Client: The target is a dinitrogenase iron-molybdenum cofactor biosynthesis domain-containing protein from Eubacteriales.

Target sequence: MLIAVTAEAPALEGAVSETYENCRYLLIVETDNASFSAYENEGVDSLTECIIEADCEAVITGSFHPDSFNKIADAMITRYNGQGCTVAEALEKMDRNTLDYIRFATPGETCGSGTGECNCGEDHD

Starting binder: QSLEKIAEILRRILAGNTFKDMKNPDVKKAMRRFFSKYKRELIKEIGISVEKLKLMHDIMTEPIPYEELSEEDRKIAREVLRGMLELAEREAQ

Computed backbone of the complex, before any changes:
Amino acid sequence: MLIAVTAEAPALEGAVSETYENCRYLLIVETDNASFSAYENEGVDSLTECIIEADCEAVITGSFHPDSFNKIADAMITRYNGQGCTVAEALEKMDRNTLDYIRFATPGETCGSGTGECNCGEDHD
Amino acid sequence: QSLEKIAEILRRILAGNTFKDMKNPDVKKAMRRFFSKYKRELIKEIGISVEKLKLMHDIMTEPIPYEELSEEDRKIAREVLRGMLELAEREAQ
Repeated sequence: MLIAVTAEAPALEGAVSETYENCRYLLIVETDNASFSAYENEGVDSLTECIIEADCEAVITGSFHPDSFNKIADAMITRYNGQGCTVAEALEKMDRNTLDYIRFATPGETCGSGTGECNCGEDHD
Repeated sequence: QSLEKIAEILRRILAGNTFKDMKNPDVKKAMRRFFSKYKRELIKEIGISVEKLKLMHDIMTEPIPYEELSEEDRKIAREVLRGMLELAEREAQ
């Protein structure tokens, strides 16, 4: 089966990316023979199209922007959270059913930026 | 051979009194692989709507107990499972 992984290096020892859209590489991993292809991220549209056209069963990644999340979900491709793992570690966890799903997109605001409280939407407008 | 295993799993789920078999990690993995491989044939050859397939995909990727699904969602899930069985039997020939 084919698994897409967004990563910071073109190798199984590379870290899974913190975000889907800003990954450095896309790995398409064939888990039956442990082979993979690596592609540089050339933009979110080509990244997403590559995953859909490869007919990946799942994508292992980090935070999703809503548009990207919806495109992957609409293609019925499972979304796994691999943050904090190497590509190899995330693939092992997925095989053991111990990798968490990504259930929600990240809207792009991060109210926990360390200001003590969230000011998003505090303004009066 | 694996198609015959999937058909047996689907027959048991469809005849069954519970979704207990879907909690088994090996069954879940086998069903997800079958679904991913044949989702286009389910649309084109069996005629299952994309909307119904997306619902089934959500059910298979969530730990949702069967009794927590609405009656409408359970009917849709059974329809998709029947289509999966039909295709598995066709492909096993």

Consultant: All structures and binding effects here are model predictions, not experimental findings.

Client: L53S in the binder: good idea or bad idea for binding?

Consultant: Neither, really. Predicted binding holds steady. In helix 3, serine rests against target M76 as leucine does, so a large greasy side chain seems unnecessary here. The starting design remains the running best.

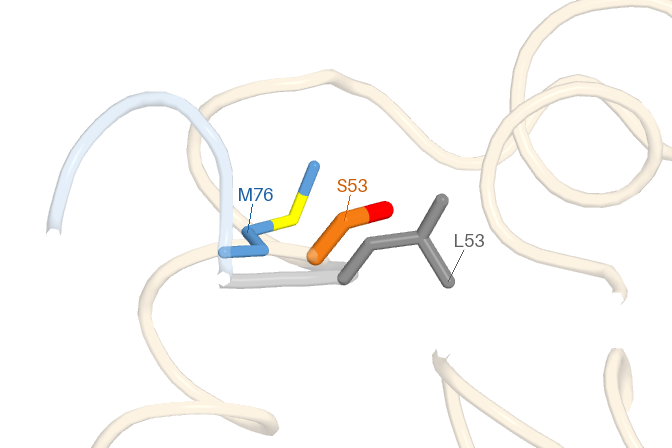
L53S beside target M76, with the old side chain gray, the new one orange and target residues blue. Throughout, dashed lines are the polar contacts of just the one model drawn; the text goes by what most predictions agree on, which may be fewer bonds.

Client: Does T61W weaken or strengthen the grip?

Consultant: It weakens the predicted grip sharply. The helix 3 threonine sits against target T78 and Y101, while the tryptophan candidate has no reliable docked position. The ring is probably too bulky.

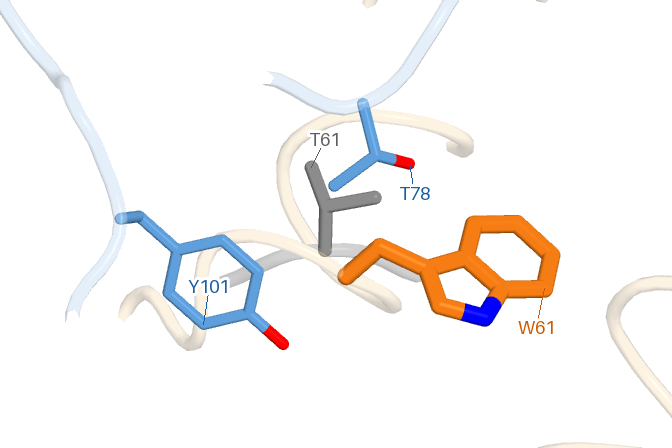
T61W with target T78 and Y101.

Client: Does H57Y improve binding, or is it a liability?

Consultant: It's a predicted liability. This helix 3 histidine lies against target M76, I77 and T78, hydrogen bonding to T78 and the M76 backbone. Tyrosine keeps the T78 bond but loses I77, and bonds to the backbone at target E57 and T78 instead. The longer ring may fit less well.

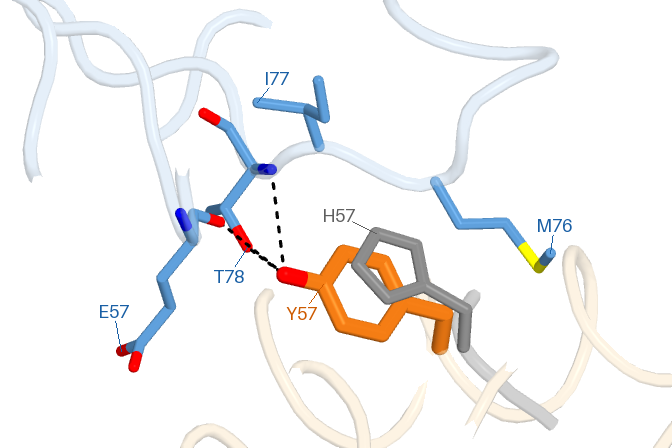
H57Y with target E57, M76, I77 and T78.

Client: Can you tell me whether S36R improves or worsens binding?

Consultant: It worsens modelled binding. The small helix 2 serine nestles against target E57. Arginine might seem a natural partner for that acid, but the candidate's placement becomes uncertain, perhaps for lack of room.

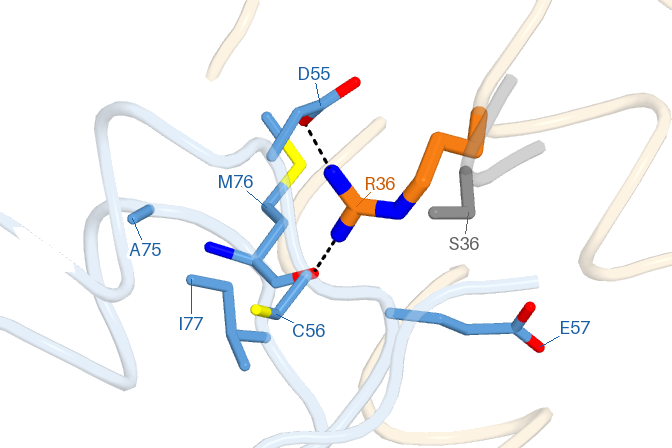
S36R with target D55, C56, E57, A75, M76 and I77.

Client: What's H57S likely to do to binding?

Consultant: Likely diminish it greatly, with no dependable binding arrangement predicted. Serine is probably too short to reproduce histidine's packing and hydrogen bonds along target M76 to T78. Neither smaller nor larger serves as well, so H57 stays.

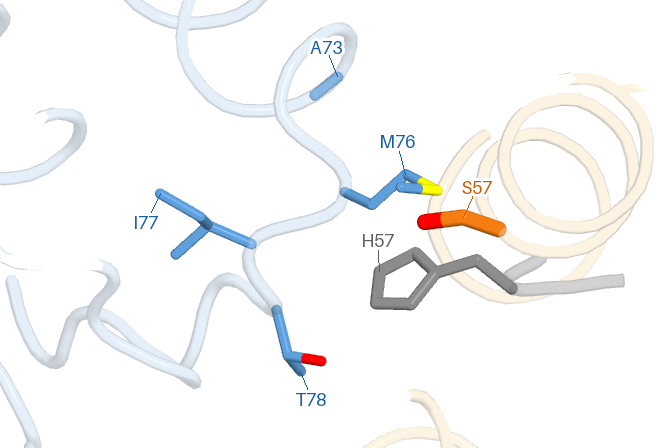
H57S with target A73, M76, I77 and T78.

Client: Is the binder replacement K75E a good idea or a bad one?

Consultant: Good idea; predicted affinity rises greatly. Neither side chain at this helix 4 position keeps contact with the target. Binder P25 now meets target N97, but that also happens with the neutral L53S, so contacts don't explain the gain. This candidate becomes the running best.

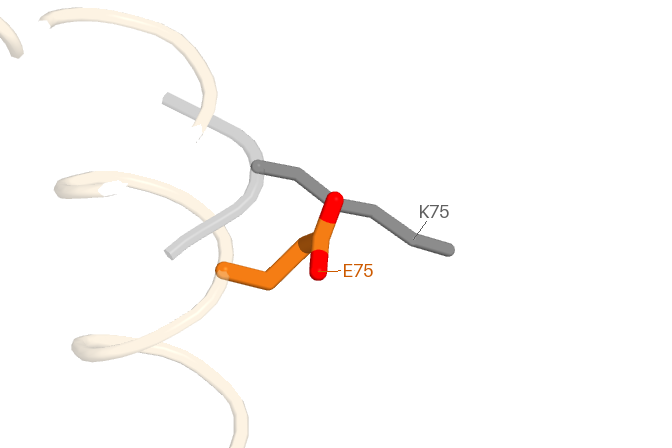
K75E, with no target residue close enough to draw.

Client: Would E62P weaken or strengthen the hold?

Consultant: Weaken it severely, in the prediction. This loop glutamate leans on target Y101, and its backbone hydrogen bonds to R103. Proline only rests against R103. Binder R32 also loses its salt bridge to target E57, though it gains a hydrogen bond to Y101. Losing the acid and constraining the backbone may both matter.

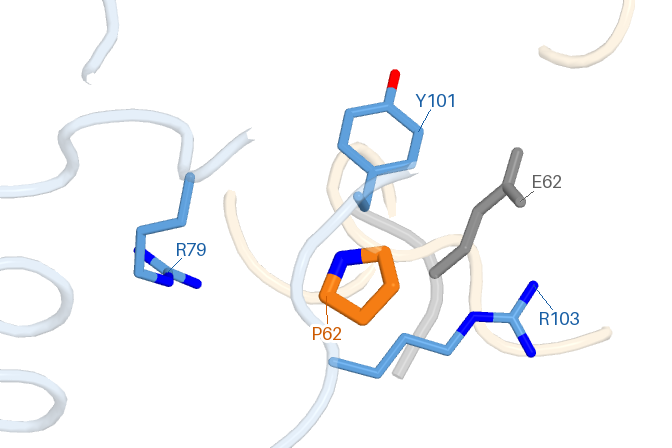
E62P with target R79, Y101 and R103.

Client: Is binder R74K an improvement or a liability?

Consultant: A serious predicted liability, despite keeping the charge. Neither residue touches the target consistently from helix 4. Elsewhere, binder R32 loses packing with target E57, and binder T61 with T78, while binder P63 gains it with R103. The effect is presumably indirect.

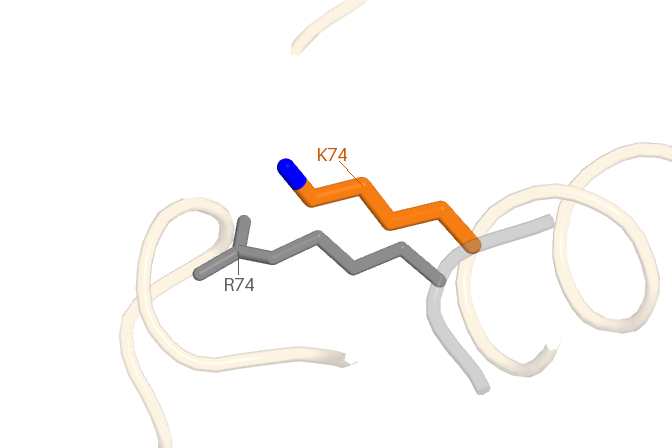
R74K, with no target residue close enough to draw.

Client: Does R40N improve or worsen binding?

Consultant: It worsens predicted binding considerably. The helix 2 arginine forms a salt bridge with target D55. Asparagine, shorter and uncharged, makes no lasting contact, suggesting that this acid needs a long, positive partner.

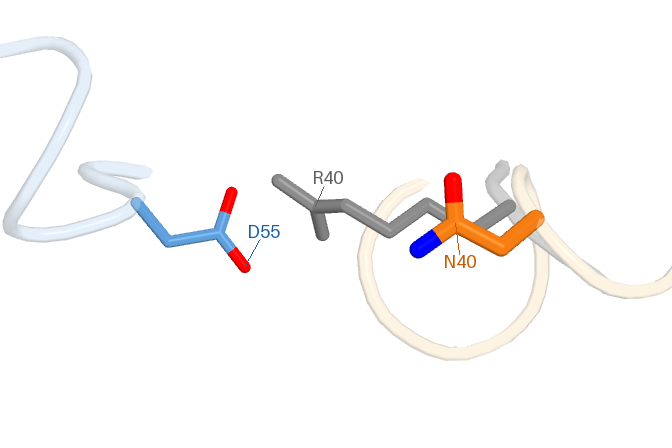
R40N with target D55.

Client: What should I expect from P63G?

Consultant: Expect diminished binding. The loop proline only grazes target R103 and F104, and glycine has no steady contact at all. With almost no side chain, glycine may also leave the loop too flexible.

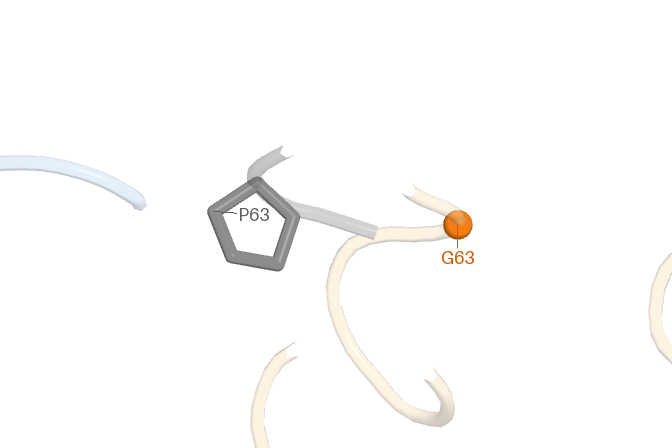
P63G, with the old binder overlaid on the new pose and no target residue close enough to draw.

Client: R33F: good or bad for binding?

Consultant: Bad; computed affinity drops steeply. From helix 2, arginine lies against target M1 and E57. Phenylalanine keeps only M1, and binder P25 loses target N97. A flexible, positive side chain probably suits the acidic E57 better than an uncharged ring.

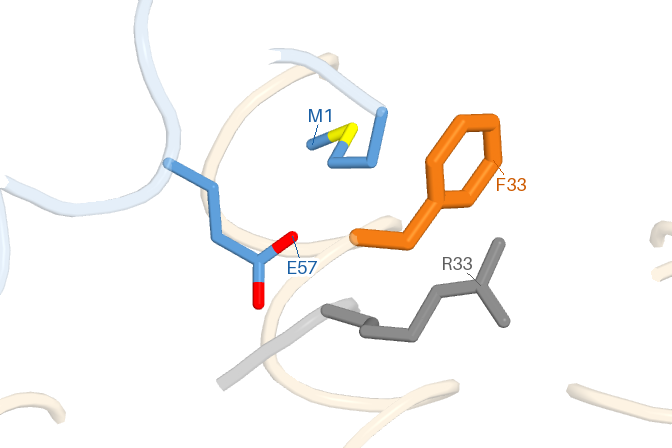
R33F with target M1 and E57.

Client: Does K29H loosen or tighten the grip?

Consultant: It loosens the modelled grip. The helix 2 lysine makes a salt bridge to target D95, whereas histidine merely brushes N97, probably lacking the reach and charge. Binder R32 also loses packing against target E57, while binder P63 settles against R103.

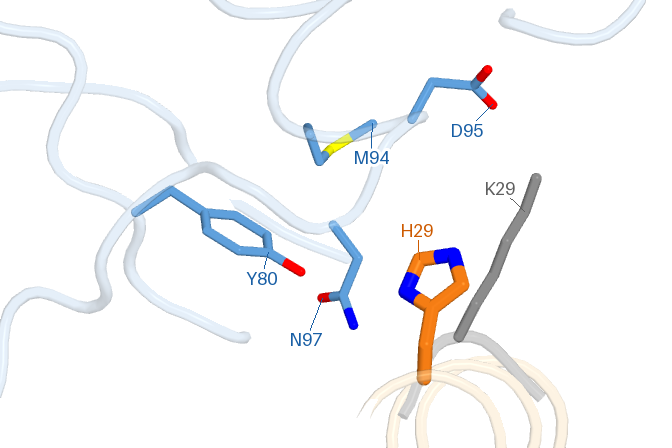
K29H with target Y80, M94, D95 and N97.

Client: Does R32L help binding, or is it a liability?

Consultant: It improves predicted binding. The helix 2 arginine contacts target E57 and T78, with a salt bridge to E57 and a hydrogen bond to Y80. Leucine gives these up to sit against target Y101, whose ring plausibly suits a hydrophobic neighbor.

Nearby, binder K28 also meets Y101, binder D26 hydrogen bonds to target N97, and binder K29 to the D95 backbone. These gains may outweigh the losses, which include binder K39 and T61 packing against target M76 and Y101, respectively. The running best now carries K75E and R32L.

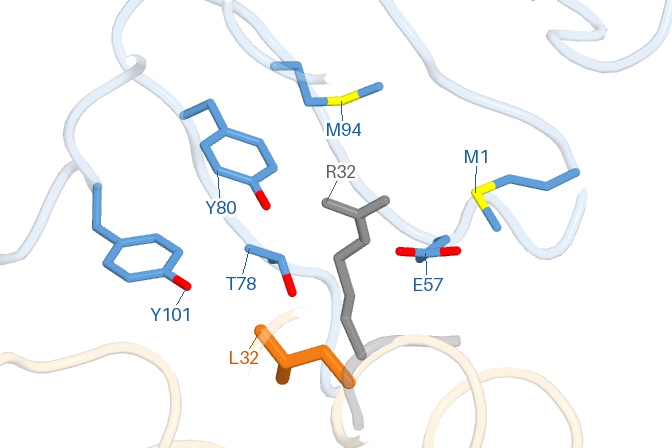
R32L with target M1, E57, T78, Y80, M94 and Y101.

Client: Is binding better or worse with P25F?

Consultant: Much worse, by prediction. Proline in helix 2 rests on target N97, which phenylalanine scarcely reaches. A bulky aromatic ring may be ill suited to this polar spot.

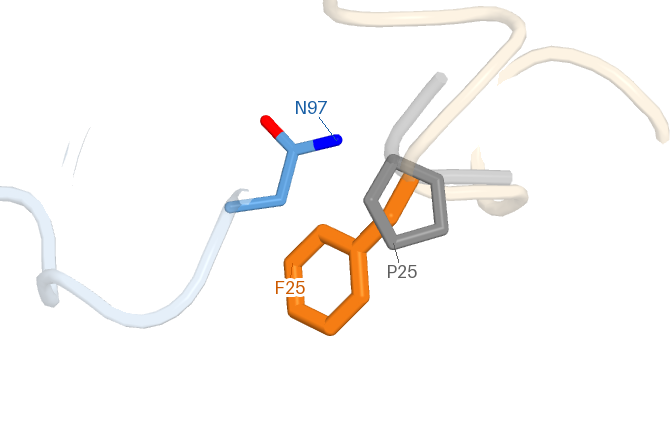
P25F with target N97.

Client: What's E62K likely to do?

Consultant: Likely reduce binding. In the running best, the loop glutamate only skims target R103. Lysine lies against target F69 instead, but its positive charge may be unwelcome near R79 and R103.

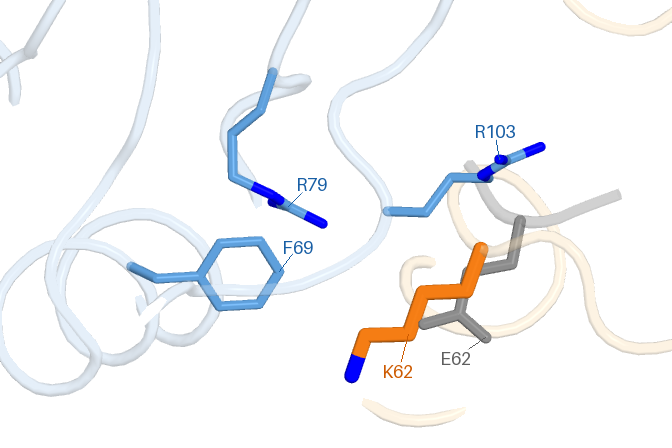
E62K with target F69, R79 and R103.

Client: And E62M, good idea or bad?

Consultant: Bad idea; predicted binding drops. Methionine swaps the faint contact with target R103 for one with R79, and binder R33 loses target M1. Since uncharged replacements also fall short, the acid itself seems useful near these arginines.

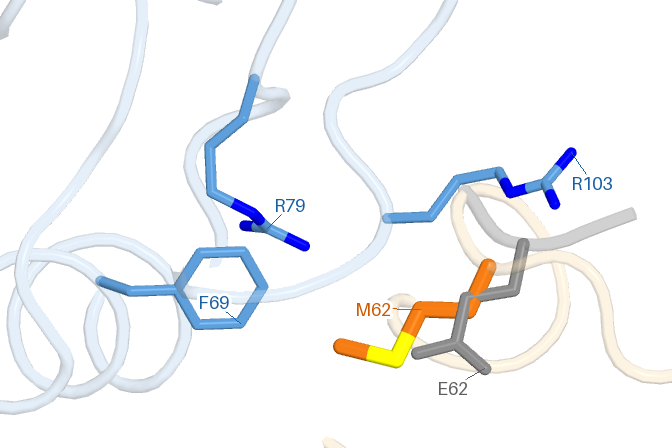
E62M with target F69, R79 and R103.

Client: Does P25K weaken or strengthen the grip?

Consultant: Neither; the predicted grip is essentially unchanged. Lysine only grazes target N97 and D100, so proline's firmer contact with N97 appears dispensable. A flexible, polar chain seems tolerated where phenylalanine isn't. The running best keeps P25.

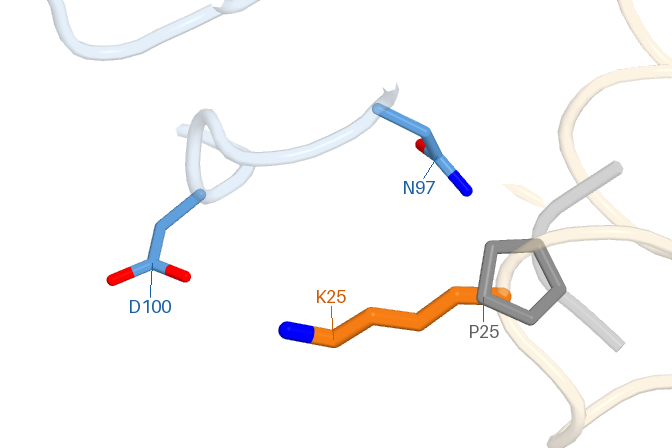
P25K with target N97 and D100.

Client: Is P63V a benefit or a liability?

Consultant: A predicted benefit. The loop proline brushes target R103, while valine lightly touches F69 and R79 too. Such faint contacts explain little, though branched valine may support the loop in a way glycine cannot. This replacement is carried forward.

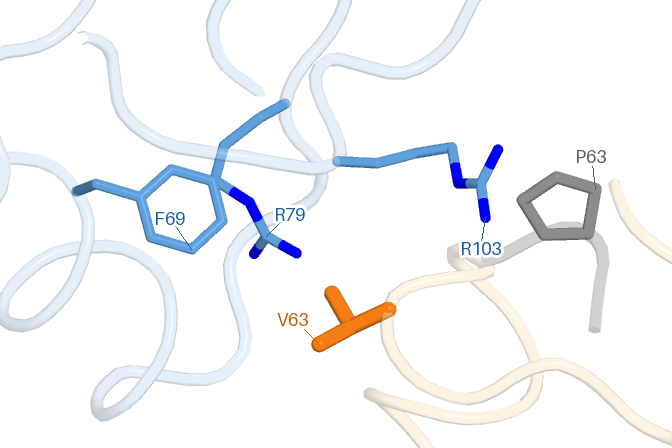
P63V with target F69, R79 and R103, the old binder overlaid on the new pose.

Client: Which candidate is best overall?

Consultant: The one combining K75E, R32L and P63V. Its predicted binding is far better than the starting design's, and its interface is modelled with confidence.

Final binder: QSLEKIAEILRRILAGNTFKDMKNPDVKKAMLRFFSKYKRELIKEIGISVEKLKLMHDIMTEVIPYEELSEEDREIAREVLRGMLELAEREAQ

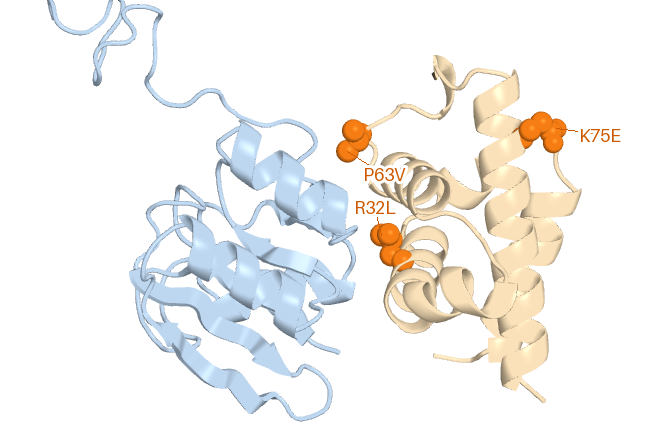
The final complex, with the target pale blue, the binder pale orange and the changed side chains as orange spheres.

Client: What does this target want from a binder?

Consultant: The predictions favor an interface carried by helices 2 and 3. Around target M76 to T78, binder H57 supplies a compact, hydrogen-bonding ring, with F35, L53 and K54 also covering M76. The target's acids favor long, positive partners: binder K29 for D95, R33 for E57, and R40 for D55. Binder K39 and K54 also pair with target D55 and D74, though neither is varied here.

On the binder, the predictions also favor hydrophobic L32 against target Y101, small residues at 36 and 61, acidic E62 near target R103, and valine at 63. Away from the interface they prefer R74 and E75, for unclear reasons. Position 53 tolerates serine, and 25 tolerates lysine.

They argue against bulky rings at binder positions 25, 33 and 61, arginine at 36, resizing H57, glycine at 63, and removing the charges at 29, 40 or 62.